The surface covered by this nanobody belonged to a bacterial GTPase, possibly a single domain of it. It combined a short helix and an acidic loop, hydrophobic side chains on neighbouring strands, and further loops bearing charged residues.

Target sequence: MSFRTHLESVVNQVEGALACSVMGFDGISVDTFQKDESAELDLNGAWVEYANLLTQLRNAAETLKTGTVSEVSVNSEKVLTVMRLVSPDYFLVLALHADGNFGKGRYVLRVTAPKVRAEL

Starting nanobody: QVQLQESGGGLVQAGGSLRLSCAVSGSSISLFIMGWYRQAPGKQREFVASIKALGGANYRDSVKGRFTISRDNAKNTVYLQMNSLKPEDTAVYYCNADRLFPLKSGEEDDYWGQGTQVTVSS

Backbone model:
């Protein structure tokens, strides 16, 4: 309920945004808002892969003693993906078109994370 | 069932202009990076131009400044405006749709039109 409102707000504020999700590190999607035109895309499959990779990045950071991971982005030819940790168990993921507003996406996701955390 | 249909090709004198159109059915062009490729007889298909959802475009160096790719989401159509045409631009031009993410159904991510002939006479 209130997750959906926050996720929708992120997608609506960021030019080029496709979808925003709250994901568990166990690969289970808590909630997702995606534009109607993108509804046919298999975002859940992608988010499961990213949950696994983000877990490996957290383990690497622990081994390297570089501190807690807070944000990871994957900038690809077709899609930009920004992931921000919300809690030890959950993260936000925002997908954008490759020419979307990456900087605003990162900022909006950063300020949204504590709002989502408060509802967990 | 994504289908791409090119039109607007033809015979034109060097220095002239043509506008190619690619009408897409079966899906929204906003879910794709749309592009134009061309193939001259005896040569490999080569990249001409591509356009992203928000209008970011890329061009082959040899067409920069002469060709403009654009999109009309309301008509679900992509265009290639070709100005200052040269004989070396003679080719079959193909529209391409390259999907951002896989479908839930697992269907194809990459679609091509049948092509439209552009012939530039000297």
């Amino acid at each position: 309920m209130s997750f959906r409102t926050h996720l929708e707000s992120v997608v609506n504020q960021v030019e080029g945004a496709l979808a925003c999700s709250v994901m568990g590190f166990d690969g289970i999607s808590v909630d997702t808002f995606q534009k109607d035109e993108s509804a046919e895309l298999d975002l859940n499959g992608a988010w499961v892969e990213y949950a696994n990779l983000l877990t490996q990045l957290r383990n690497a950071a622990e081994t390297l003693k570089t501190g807690t991971v807070s944000e990871v982005s994957v900038n690809s030819e077709k899609v930009l993906t920004v992931m921000r940790l919300v809690s030890p168990d959950y993260f936000l993921v925002l997908a954008l078109h490759a020419d979307g507003n990456f900087g605003k996406g990162r900022y909006v996701l950063r300020v949204t994370a504590p709002k989502v955390r408060a509802e967990l | 069932q994504v289908q791409l249909q090119e039109s607007g090709g033809g015979l034109v004198q060097a220095g002239g202009s043509l506008r190619l159109s690619c009408a897409v059915s079966g899906s929204s062009i906003s879910l794709f990076i749309m592009g134009w490729y061309r193939q001259a007889p005896g040569k490999q298909r080569e990249f001409v131009a591509s356009i992203k959802a928000l209008g970011g475009a890329n061009y082959r160096d040899s067409v920069k400044g002469r060709f403009t790719i654009s999109r009309d989401n309301a008509k679900n159509t992509v265009y290639l405006q070709m100005n200052s045409l040269k004989p070396e631009d003679t080719a079959v031009y193909y529209c391409n749709a390259d999907r951002l993410f896989p479908l839930k159904s697992g269907e194809e991510d990459d679609y091509w039109g049948q092509g439209t002939q552009v012939t530039v006479s000297s």

Residues are numbered sequentially along each chain, without an antibody numbering scheme. All structures and effects on binding came from computation rather than experiment. Each step mutated the current lead, initially the starting nanobody, and was compared with it.

Step 1 was S30G/K52S. In the binder, S30 of CDR1 had hydrogen-bonded to target E37, and K52 of CDR2 had rested against target A98 and D99. The predicted effect was to reduce binding greatly. No reliable complex emerged, and the two mutations' contributions could not be separated.

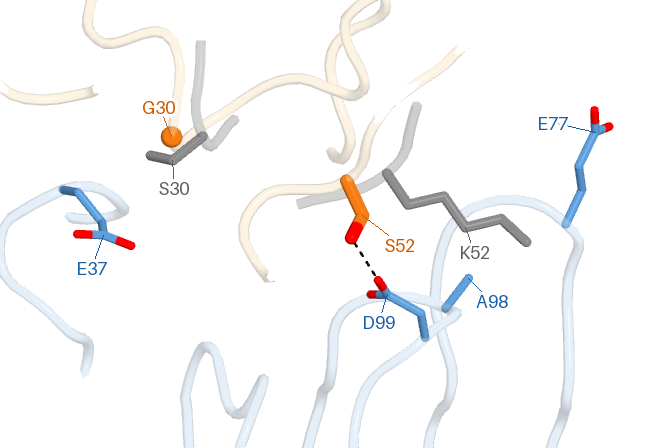
S30G/K52S near target E37, A98 and D99, with old side chains gray, new ones orange and target residues blue. Here and below, any dashes link polar atoms that lie close in one sampled model; the text counts only contacts that most of the models share.

Step 2, L100I/F101N, altered CDR3, where L100 had touched target L18, K78 and H97, and F101 had touched target L41, L43, A46 and V79. According to the prediction, the binder became worse at holding the target. Its placement was uncertain, but a polar asparagine would plausibly suit that hydrophobic patch poorly.

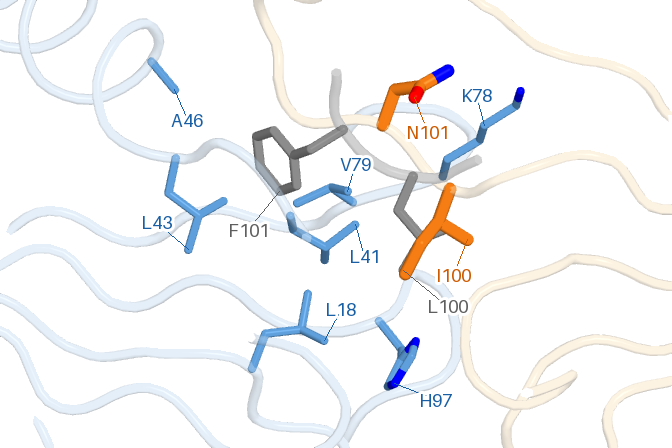
L100I/F101N with target L18, L41, L43, V79 and H97.

Step 3, I33Y/A53S, changed the CDR1 residue lying against target K78 and the CDR2 residue against target H97. The modelled complex bound far less tightly than the current lead. With no dependable structure, either added bulk or added polarity could have been responsible.

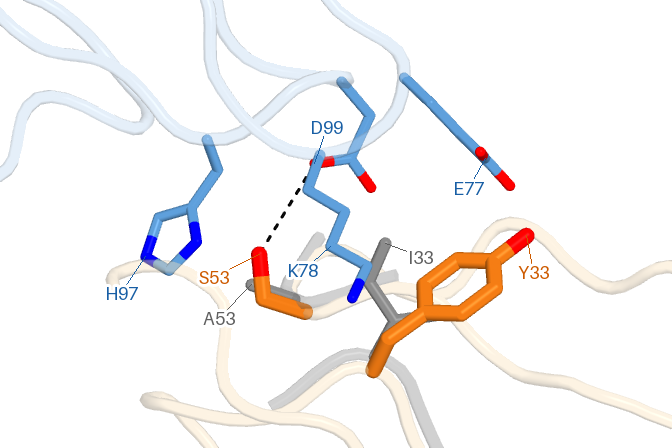
I33Y/A53S beside target K78 and H97.

Step 4 was L54V/K104S. In CDR2, L54 had contacted target E15, G16 and D99, its backbone hydrogen-bonding to D99. In CDR3, K104 had lain along target E40 to D42, hydrogen-bonding to the backbone of A39 and E40. The pair produced a large predicted loss in binding. No trustworthy arrangement was found to explain it.

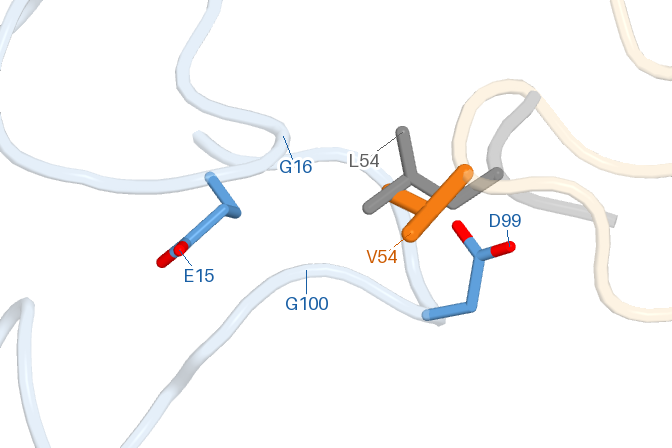
L54V beside target E15, G16 and D99.

Step 5, L54I, changed only that leucine against target E15, G16 and D99. Predicted binding deteriorated sharply, and the binder could not be placed reliably. Isoleucine, like valine, branches next to the backbone, which may have disturbed this turn.

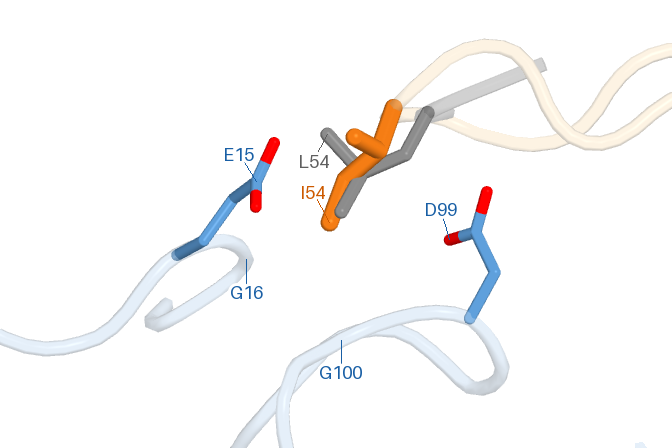
L54I beside target E15, G16 and D99.

Step 6, S30Y, replaced the serine bonded to target E37. Its computed effect was to improve binding. The tyrosine lay against target E37 and H97 and made a backbone hydrogen bond to H97. This wider reach apparently outweighed the contacts that CDR3 lost with target E40, L41 and D42. The S30Y variant became the current lead.

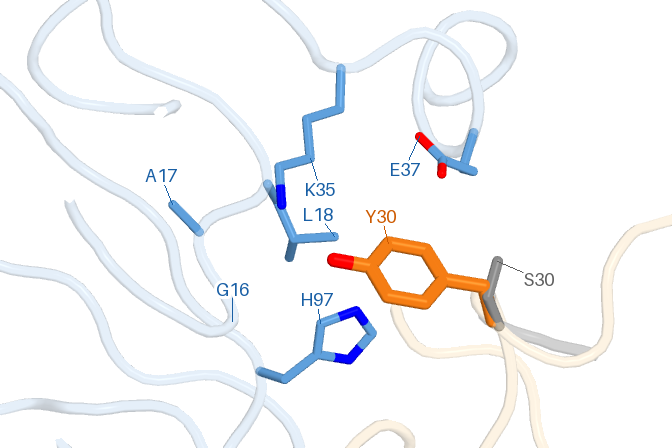
S30Y among target L18, K35, E37 and H97.

Step 7, L54H, returned to the leucine on target E15, G16 and D99. The prediction made this binder worse at holding the target. Histidine kept the backbone bond to D99 but traded E15 for H97, suggesting that leucine's shape fitted better.

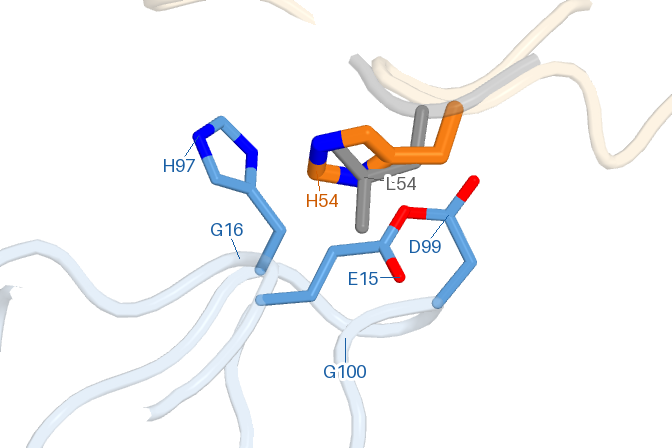
L54H with target E15, G16, H97 and D99.

Step 8, D98Y, replaced the CDR3 aspartate that formed a salt bridge with target K78. The modelled complex bound less tightly than the current lead. Tyrosine only grazed K78, binder I33 lost that lysine too, and binder L54 and G55 lost their backbone bonds to target D99. The charge pair had probably helped to position the neighbouring loops.

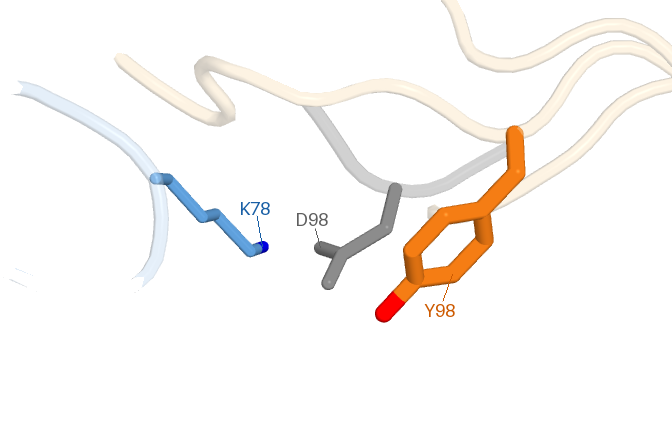
D98Y beside target K78.

Step 9, A53I, enlarged the alanine against target H97. It produced a predicted loss in binding. Isoleucine still touched H97, but binder L54 left target G16 and binder G55 lost its bond to target D99. Despite contacts gained elsewhere, the bulk seemed to displace CDR2.

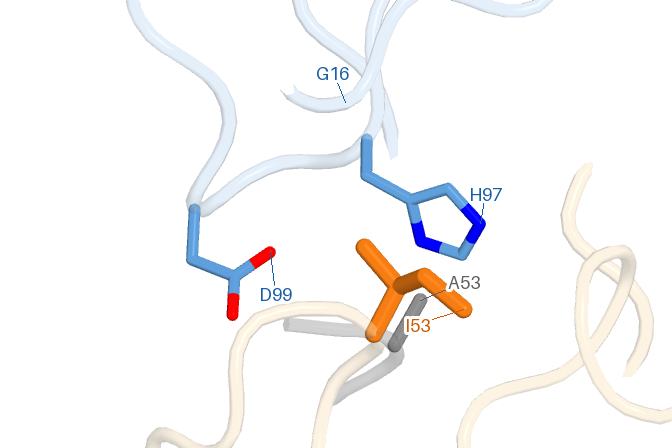
A53I with target G16, H97 and D99.

Step 10, K52D, reversed the charge of the residue against target A98 and D99. Computed binding deteriorated greatly. There was no credible structure to inspect, but repulsion from D99 was a likely cause.

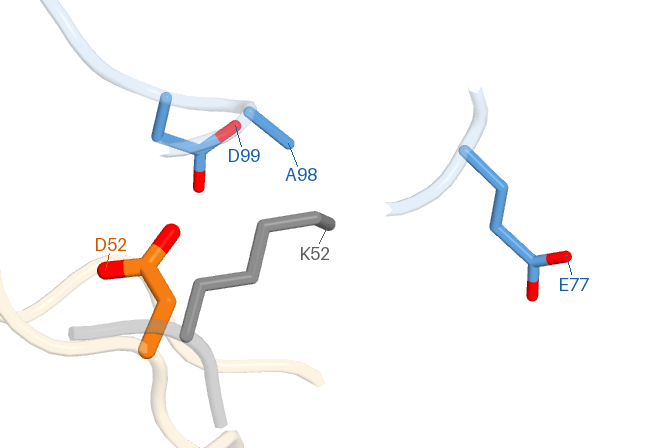
K52D near target E77, A98 and D99.

Step 11, S27T, added a methyl group to the CDR1 serine bonded to target E40. This did essentially nothing to predicted binding. Threonine kept the hydrogen bond, presumably because it retained a hydroxyl. The current lead kept its serine.

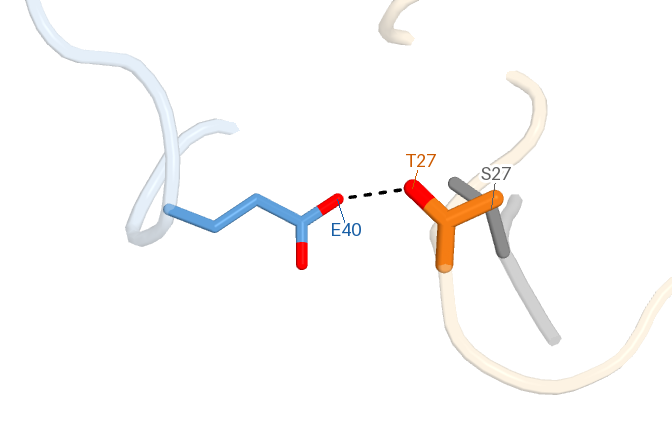
S27T beside target E40.

Step 12 was K52T/F101L. In the current lead, K52 had touched target A98 and D99, and F101 had touched target L41, L43 and V79. According to the prediction, the pair weakened the binder's hold. Threonine hydrogen-bonded to D99 but left A98, leucine no longer reached L43, and binder L54 and G55 lost their backbone bonds to D99. Either shorter side chain might have loosened the fit.

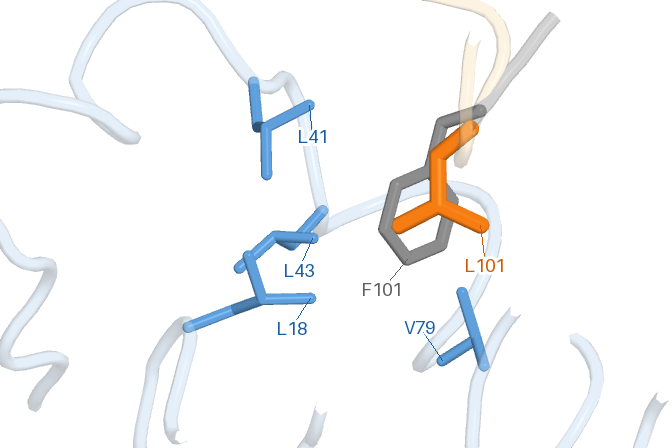
F101L among target L41, L43 and V79.

Step 13, L31H, replaced the CDR1 leucine nestled against target E37, S38, E40 and L41. The modelled complex bound less tightly than the current lead. Histidine contacted target D36 and A39 instead, bonding to the D36 backbone, while binder S27, Y30 and R99 each lost an interaction. The new polar contact apparently could not replace leucine's packing.

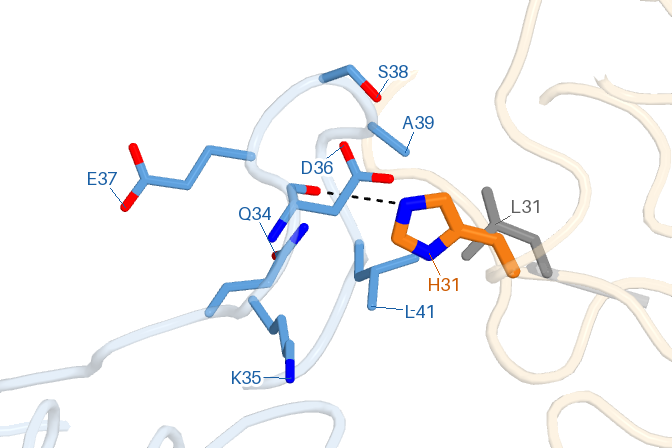
L31H with target D36, E37, S38, A39 and L41.

Step 14, Y30F, removed the hydroxyl from the tyrosine against target E37 and H97. It produced no net change in predicted binding. Phenylalanine kept those contacts and the backbone bond to H97, and also touched target L18 and K35. The hydroxyl thus seemed dispensable, though tyrosine stayed in the current lead.

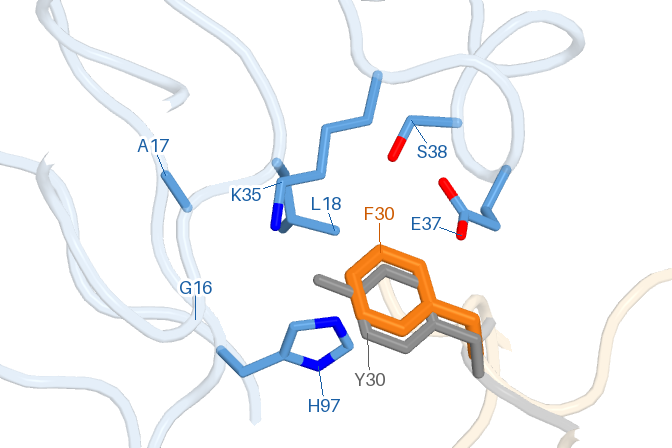
Y30F among target L18, K35, E37 and H97.

Step 15, L100V, shortened the leucine touching target L18, K78 and H97. Predicted binding improved. Valine exchanged L18 for V79, binder F101 gained target A46 and W47, and binder S28 reached target E37. The smaller residue may have let CDR3 settle more closely. L100V joined S30Y in the current lead.

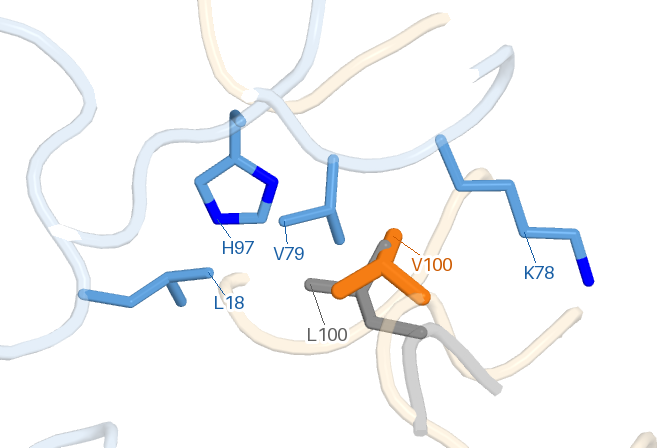
L100V with target L18, K78, V79 and H97.

Step 16 was Y30K/F101M. In the current lead, Y30 had touched target L18, K35, E37 and H97, with hydrogen bonds to A17, K35 and H97, while F101 had contacted target L41, L43, A46 and W47. The pair's computed effect was to improve binding. Lysine only brushed H97, methionine lay on L41, L43 and V79, and CDR1 lost contacts with target E37 and E40. These sparser contacts did not explain the gain, and neither mutation could be credited alone. Both were kept.

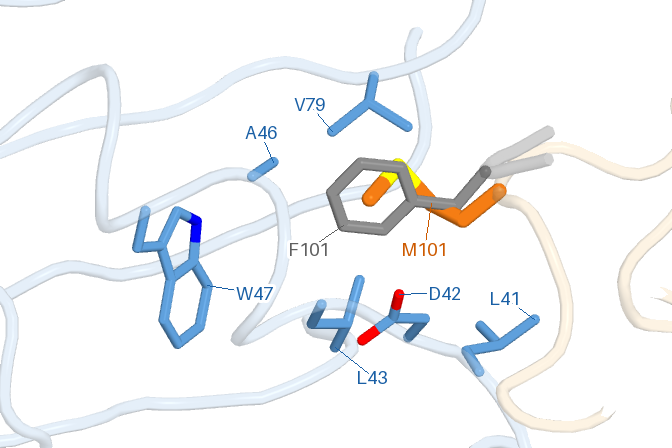
F101M among target L41, L43, A46, W47 and V79.

The best design overall was therefore S30K/L100V/F101M relative to the start. It had a confidently modelled interface and far better predicted binding than the starting nanobody.

Final nanobody: QVQLQESGGGLVQAGGSLRLSCAVSGSSIKLFIMGWYRQAPGKQREFVASIKALGGANYRDSVKGRFTISRDNAKNTVYLQMNSLKPEDTAVYYCNADRVMPLKSGEEDDYWGQGTQVTVSS

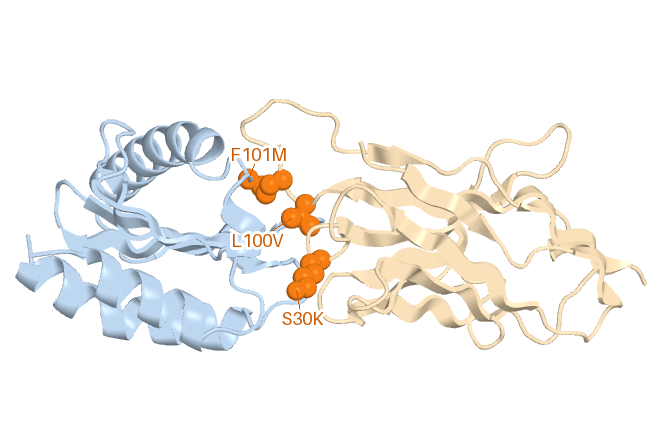
The final complex, with the target pale blue, the binder pale orange and side chains differing from the start as orange spheres.

For this target, the predictions favored a CDR2 turn whose backbone, at binder positions 54 to 56, hydrogen-bonded to target D99. That turn did best with lysine at 52, a small alanine at 53 and leucine at 54. They also favored binder D98 paired with target K78, and hydrophobic side chains elsewhere: leucine at 31 against target E37, S38 and L41, valine at 100 against target H97, and methionine or phenylalanine at 101 on target L41 and L43. Binder I33 on target K78 and K104 along the acidic loop persisted, although neither was tested alone. Position 30 was more permissive, accepting either aromatic ring tried, or lysine alongside M101.

The predictions argued against a negative charge at 52, bulk at 53, isoleucine or histidine at 54, histidine at 31, and giving up the salt bridge at 98.